# Mutating a nanobody against an Mss4-like protein

The target is an Mss4-like protein from Marasmiineae.

Target sequence: MPHKGSCLCGETTIELESTHADQIVCHCTDCRQTSGSAFSTNVLAPKKGVTIKGPVKEYKITAASGNTVTRVFCSNCGSAISHLAAPFGDAQAIQTGNFADFAKIPINTELFVKDRWSGLTPIAHAAQVQAMP

Starting nanobody, numbered sequentially rather than by an antibody scheme: QVQLQESGGGLVQPGGSLRLSCAASGFTFSDYYMYWVRQAPEKGLEWVSTISSDGSSAYYKDSVKGRFTVSRDNAKNTLYLQMNSLKPEDAAQYYCARDIGPKYPIFGLAYRGQGTQVTVSS

The predicted pose of the binder on its target:
């Protein structure tokens, strides 16, 4: 079933044609700083099936791995929308916090678990992936 | 169950070439995005290349574009990395890696082999 989301101010909308039965937590520092939280929640979706409409701005940063990561956010309210990097190929990471229906979708993977805050415990039944081992 | 075995490393002069192979077993190879990653001594793991499950799309770290070519033979369950114009900074242990999920690349590299050493010295 397609997913529809929007930013805090409602001006940026996101539609996913792909169906997602699970989502991913990333604990890396960049995800924390861009979300203003201890982690981000994501799905990787093919670029062709993602429609983002409305005011957005990009911020490019070089990750510790040497990869350029492009962060997309609403230019009016600052909500994090997506991010892209060359290892993802023709997919992009979509921030699921902008989609109400993802509240019911289980997390199956935690990435960058070396950076998990000490006050959080591993999510039961989720795969635990270090940074890049 | 999941097994990845890299081979083809060795000692080469700057400007030389090597072809790495990765034999895969214990899973449906053609369903998965595959990766080459490398690690120099006392450094973190570094992404080198991504190839789509059918081999139709390939992606490279900027510093290796034009010098390295990733390919796969799904009939032989084998991944390849052709490395040309090798530089001293390419010296590392090279690993092939499989993504944790088959459908889309999430870069969750849960499986990798033991690696093969590439040494570049004059």
């Amino acid at each position: 079933m397609p997913h529809k989301g929007s930013c805090l101010c409602g001006e940026t909308t996101i539609e996913l044609e792909s169906t997602h039965a699970d989502q991913i937590v990333c604990h890396c520092t960049d995800c924390r700083q861009t979300s203003g939280s201890a982690f981000s929640t994501n799905v990787l979706a093919p670029k062709k099936g993602v429609t983002i409409k409305g005011p957005v701005k990009e911020y490019k940063i070089t990750a510790a791995s040497g990869n350029t990561v492009t962060r997309v956010f609403c230019s009016n309210c600052g909500s994090a929308i997506s991010h892209l990097a060359a290892p993802f190929g023709d997919a992009q990471a979509i921030q699921t916090g902008n989609f109400a229906d993802f509240a019911k979708i289980p997390i199956n993977t935690e990435l960058f678990v070396k950076d998990r805050w000490s006050g959080l415990t591993p999510i039961a039944h989720a795969a635990q992936v270090q940074a890049m081992p | 169950q999941v097994q990845l075995q890299e081979s083809g490393g060795g000692l080469v002069q700057p400007g030389g070439s090597l072809r790495l192979s990765c034999a895969a077993s214990g899973f449906t190879f053609s369903d998965y995005y595959m990766y080459w990653v490398r690690q120099a001594p006392e450094k973190g793991l570094e992404w080198v290349s991504t190839i789509s499950s059918d081999g139709s799309s390939a992606y490279y770290k900027d510093s290796v574009k034009g010098r390295f070519t990733v390919s796969r033979d799904n009939a032989k369950n084998t991944l390849y990395l052709q490395m040309n114009s090798l530089k001293p900074e390419d010296a590392a242990q090279y690993y092939c890696a499989r993504d944790i999920g088959p459908k889309y690349p999430i870069f969750g590299l849960a499986y990798r082999g033991q690696g093969t050493q590439v040494t570049v010295s004059s």

All structures and effects on binding described here are computed predictions, not laboratory measurements.

## Design 1: G101K

G101K, in the nanobody's CDR3, is predicted to be beneficial. Gly101 has no lasting contact with the target, whereas lysine reaches the target's Asp22 and forms a salt bridge. This pairing of opposite charges is the likely source of the gain, and the mutant becomes the working design.

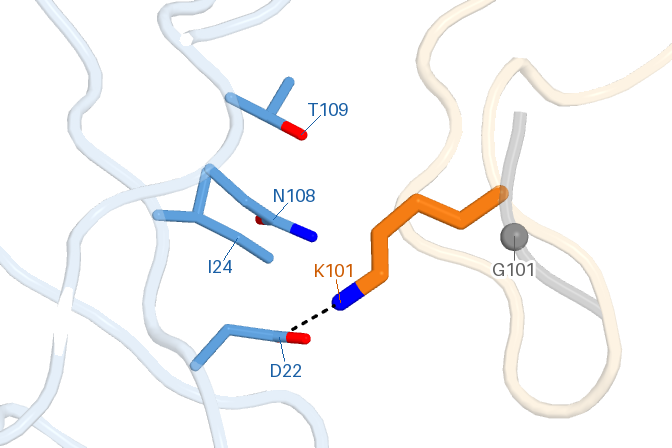
G101K near target Asp22, Ile24 and Asn108, with the old residue gray, the new one orange and target residues blue. Throughout, dashed lines are the polar contacts of just the one model drawn; only those that persist from model to model count as bonds in the text.

## Design 2: Y59R, K101Q, Y104I

Combining Y59R in CDR2 with K101Q and Y104I in CDR3 has a negative predicted effect. Tyr59 rests against target Gly89 and Asp90, hydrogen-bonding to the latter. Arginine forms a salt bridge with Asp90 but sits near the target's positive Lys47. Neutral Gln101 loses the Asp22 bridge, while Ile104 touches target Leu44 as well as Pro46. Either charge change could be responsible, and none of the mutations is kept.

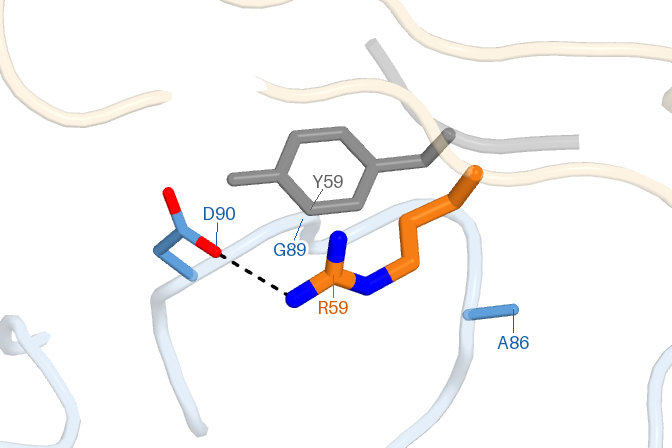
Y59R beside target Ala86, Gly89 and Asp90.

## Design 3: Y59R

Y59R alone is predicted to be strongly deleterious and is dropped. Arg59 lies against target Ala86 and Gly89 and hydrogen-bonds to the Gly89 backbone, but the tyrosine's contacts with Asp90 are gone. Target Lys47 is again close, this time with no salt bridge to Asp90, so uncompensated repulsion may explain the larger penalty.

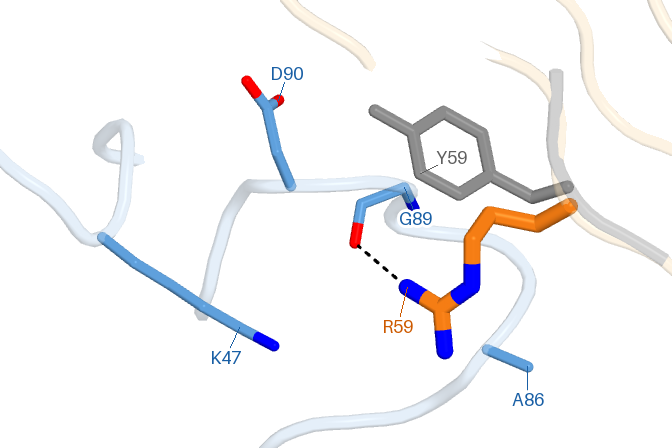
Y59R among target Lys47, Ala86, Gly89 and Asp90.

## Design 4: Y104V, G108A

With Y104V and G108A in CDR3, the nanobody is expected to be a stronger binder. Tyr104 leans on target Pro46, while the compact valine settles against Leu44. Ala108, like the glycine before it, only grazes target Leu111 and Val129. Better aliphatic packing or a stiffer loop could explain the gain. Both mutations join Lys101 in the working design.

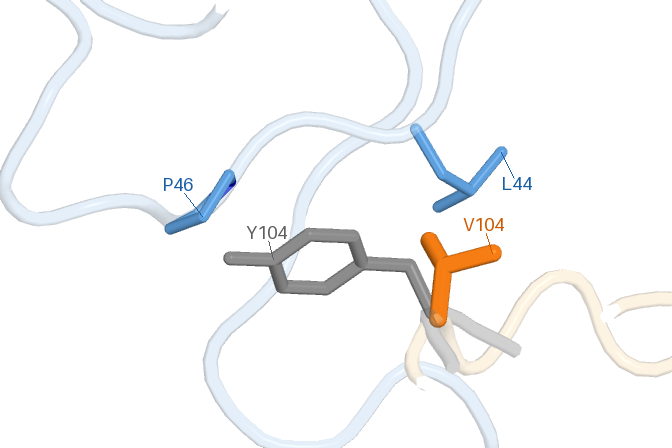
Y104V next to target Leu44 and Pro46.

## Design 5: Y35V, I106M

For Y35V in CDR1 with I106M in CDR3, the predicted effect is strongly negative. Valine loses Tyr35's faint contact with target Pro87. Branched Ile106 fits against the target's hydrophobic Ile24 and Leu44, whereas flexible methionine merely brushes Phe88 and Met132. The nanobody's Thr50 also loses its hydrogen bond to the Pro87 backbone, suggesting a wider disturbance. Neither mutation is retained.

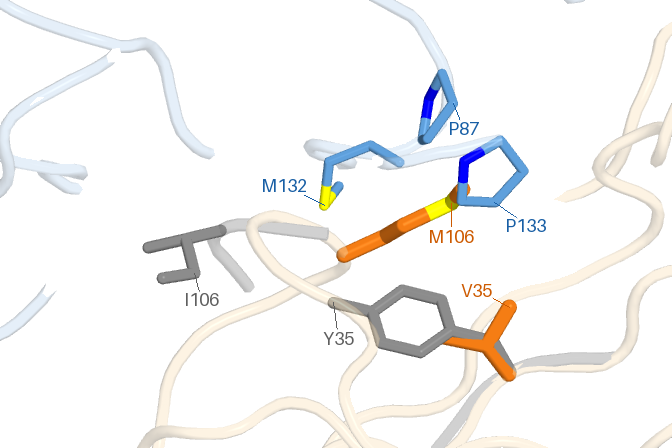
I106M and Y35V near target Pro87, Met132 and Pro133, with the old binder overlaid on the new pose.

## Design 6: K101G, V104Y

K101G and V104Y restore two starting residues, and the result is expected to be a weaker binder. The salt bridge to target Asp22 disappears, and residue 104 moves from target Leu44 back to Pro46. Only Ala108 still differs from the start, so it cannot supply the accumulated gain alone. The working design stands.

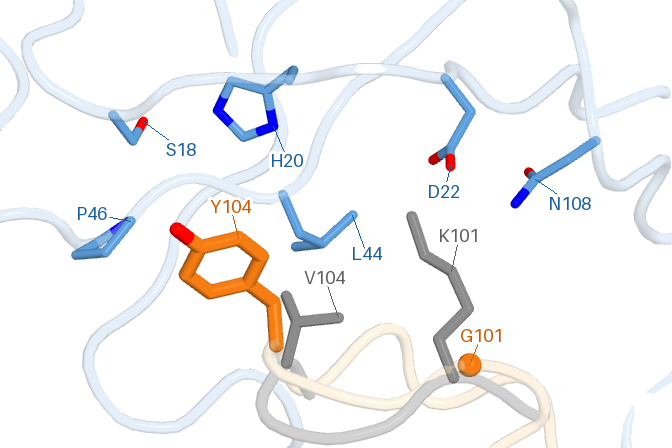
K101G and V104Y with target Asp22, Leu44 and Pro46.

## Design 7: K101N, V104Y

Pairing K101N with V104Y is predicted to be deleterious. Asparagine, shorter than lysine and uncharged, loses target Asp22 and finds no stable partner, while Tyr104 again trades target Leu44 for Pro46. Polarity alone at 101 appears insufficient, although the tyrosine may share the blame. Lys101 and Val104 stay.

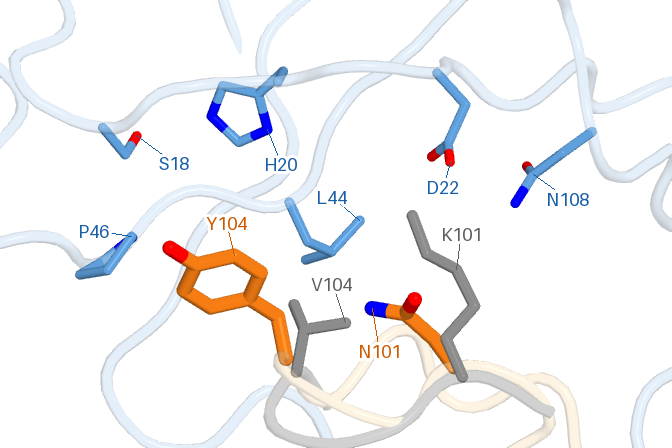
K101N and V104Y with target Asp22, Leu44 and Pro46.

## Design 8: K101T, K103N, A110F

The CDR3 mutations K101T, K103N and A110F have a negative predicted effect and are discarded. Thr101 exchanges the Asp22 salt bridge for a glancing contact with target Asn108, and residue 103 has no steady partner in either form. Phe110 gains packing against target Val129, while the nanobody's Leu109 shifts from target Pro133 to Met132. The added hydrophobic contact apparently fails to repay the lost charge pair.

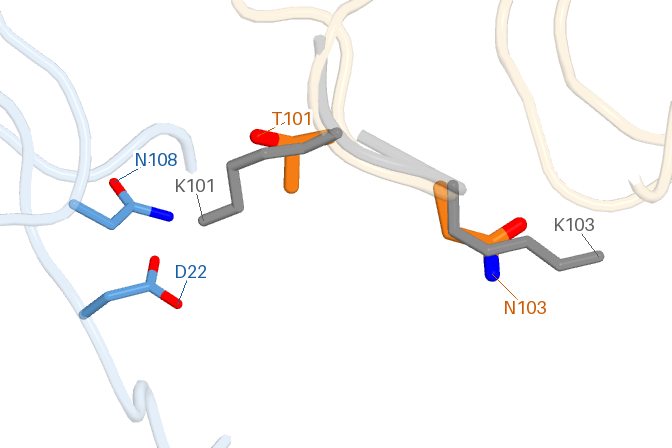
K101T and K103N with target Asp22 and Asn108.

## Design 9: K101R, F107K

A nanobody carrying K101R and F107K is expected to be a much weaker binder. Arg101 preserves the bridge to target Asp22 and adds contact with Asn108, so suspicion falls on position 107. There, CDR3's phenylalanine nestles among target Pro87, Phe88 and Met132. Lysine reaches the same residues and hydrogen-bonds to the Pro133 backbone, but a charged chain probably replaces a ring poorly in these nonpolar surroundings. Both mutations are set aside.

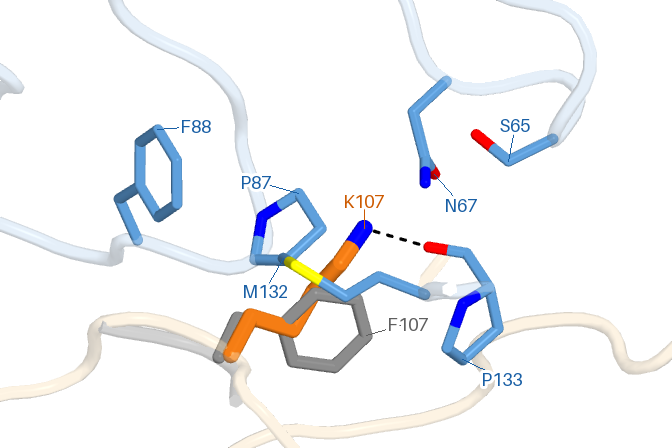
F107K among target Pro87, Phe88, Met132 and Pro133.

## Design 10: F107M, L109Y

Together, F107M and L109Y are predicted to be strongly deleterious. Met107 keeps target Pro87 and Phe88 but loses Met132. Tyr109 takes up contact with Met132, giving up the leucine's contact with Pro133. Position 107 may need a broad ring as well as hydrophobicity, though its effect cannot be separated from that of 109. The working design is unchanged.

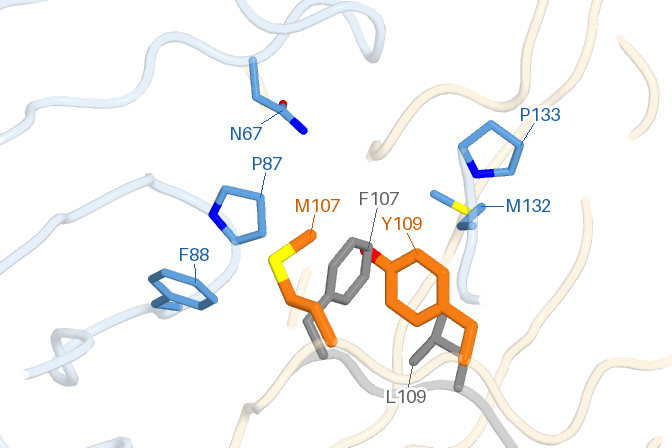
F107M and L109Y near target Pro87, Phe88, Met132 and Pro133.

## Design 11: P105R

The predicted effect of P105R, in CDR3, is strongly negative. Pro105 sits against target Phe88 and Ala91. Arginine keeps Phe88, hydrogen-bonds to its backbone and forms a salt bridge with Asp90, while the nanobody's Ile100 and Ala108 gain packing against target Val129. However, its Val104 and Ile106 both lose target Leu44. The rigid proline, which is retained, probably shapes the loop for that hydrophobic fit.

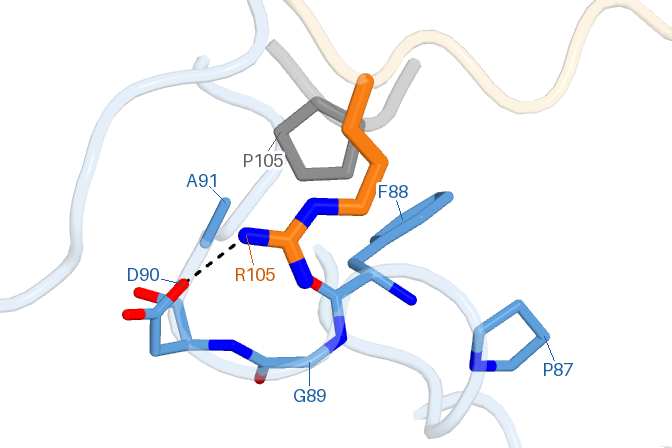
P105R beside target Phe88, Asp90 and Ala91.

## Design 12: V104L, A108Y, L109K

V104L, A108Y and L109K are expected to give a much weaker binder and are not adopted. Bulky Tyr108 presses against target Leu111 and Phe112, where alanine made little contact. Meanwhile, Leu104 only skims target Leu44, and Lys109 replaces packing against target Pro133 with a faint touch on Met132. The large ring may displace the loop, or the charge may suit this nonpolar patch poorly.

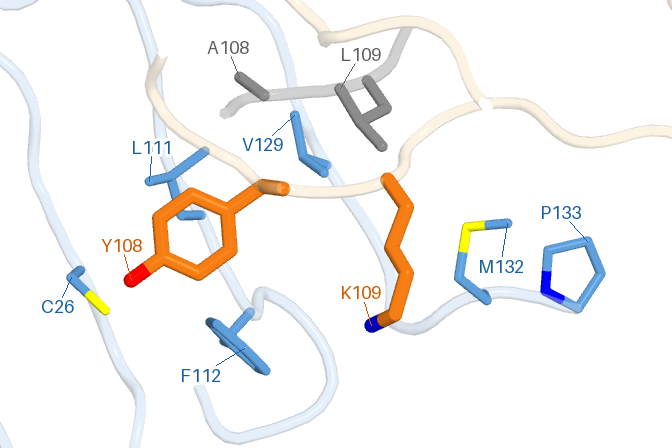
A108Y and L109K near target Leu111, Phe112, Met132 and Pro133.

## Design 13: S52R, K101I, A110P

S52R in CDR2, with K101I and A110P in CDR3, is predicted to be roughly neutral. Ile101 loses the Asp22 salt bridge but lies against target Ile24. Arg52 forms a bridge to target Asp90 where serine had no stable contact, and residue 110 remains without a partner. Gains and losses may cancel, suggesting that the Asp22 pairing can be compensated for. The working design stays as it is.

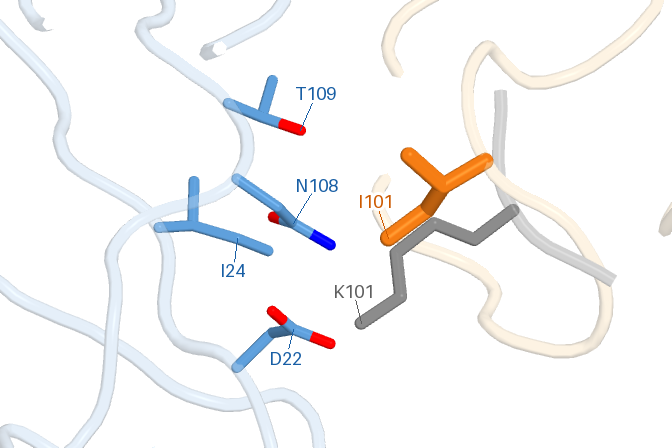
K101I near target Asp22, Ile24 and Asn108.

## Design 14: D31E, Y59W, V104L

For D31E, Y59W and V104L, one in each CDR, the predicted effect is positive. Trp59 covers target Gly89 and Asp90 with an uncharged ring. The tyrosine's hydrogen bond to Asp90 is lost, but the nanobody's Tyr33 gains one to that residue. Leu104 contacts target Pro46 in place of Leu44, and contacts reveal no role for residue 31. No single mutation can be credited, and all three enter the working design.

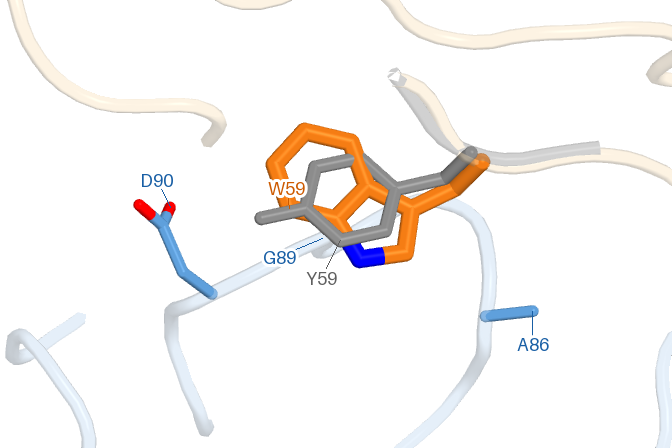
Y59W beside target Ala86, Gly89 and Asp90.

## Design 15: T50G, F107H, L109F

T50G in CDR2, combined with F107H and L109F, is predicted to be strongly deleterious. Glycine removes the hydrogen bond to the target's Pro87 backbone. The smaller, more polar His107 keeps target Pro87 and Phe88 but loses Met132 and Pro133, although Phe109 picks up Pro133. The nanobody's Trp59 leaves target Asp90 for backbone hydrogen bonds with Ala86 and Pro87, and Leu104 loses target Pro46. The interface seems to rearrange around the missing contacts, and these mutations are rejected.

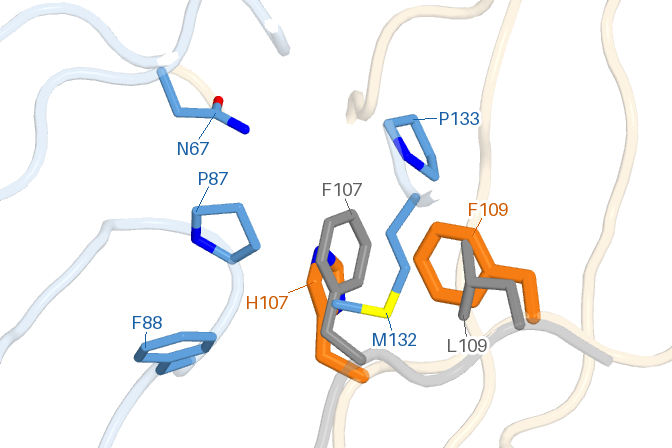
F107H and L109F near target Pro87, Phe88, Met132 and Pro133.

## What the target wants from a binder

Design 14 is the best overall. It carries D31E, Y59W, G101K, Y104L and G108A, has a confidently modelled interface, and is expected to be a much stronger binder than the starting nanobody.

Final sequence: QVQLQESGGGLVQPGGSLRLSCAASGFTFSEYYMYWVRQAPEKGLEWVSTISSDGSSAWYKDSVKGRFTVSRDNAKNTLYLQMNSLKPEDAAQYYCARDIKPKLPIFALAYRGQGTQVTVSS

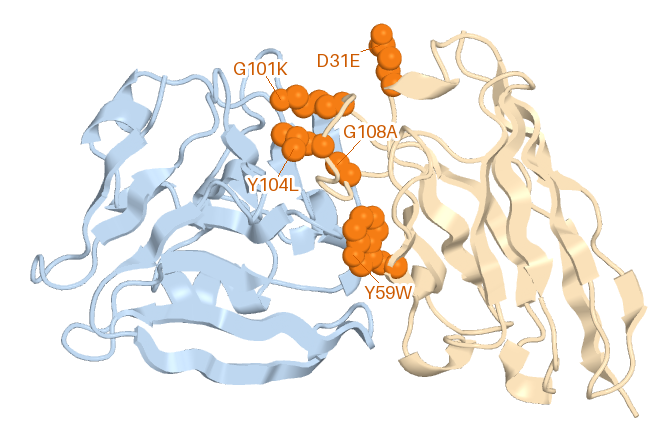
The final complex, with the target pale blue, the binder pale orange and side chains that differ from the start as orange spheres.

The predictions favor a hydrophobic stretch in CDR3: rigid Pro105 against target Phe88 and Ala91, branched Ile106 against Ile24 and Leu44, and aromatic Phe107 among Pro87, Phe88, Met132 and Pro133. Beside it, they favor positive Lys101 facing target Asp22. Valine or leucine at 104 and alanine at 108 also appear in improved designs, though only introduced alongside other mutations.

Along the target's Ala86 to Asp90 segment, the models prefer an uncharged aromatic at nanobody position 59, with hydrogen bonds from Thr50 to the Pro87 backbone and from Tyr33 to Asp90. Framework residues Leu45 and Trp47 add packing but are never varied.

The clearest things to avoid are arginine at 59, near target Lys47, and arginine in place of Pro105. Every design replacing Ile106, Phe107 or Leu109 also fares much worse, although each carries several mutations. In these predictions, a new salt bridge or hydrogen bond does not make up for disturbing the hydrophobic fit of CDR3.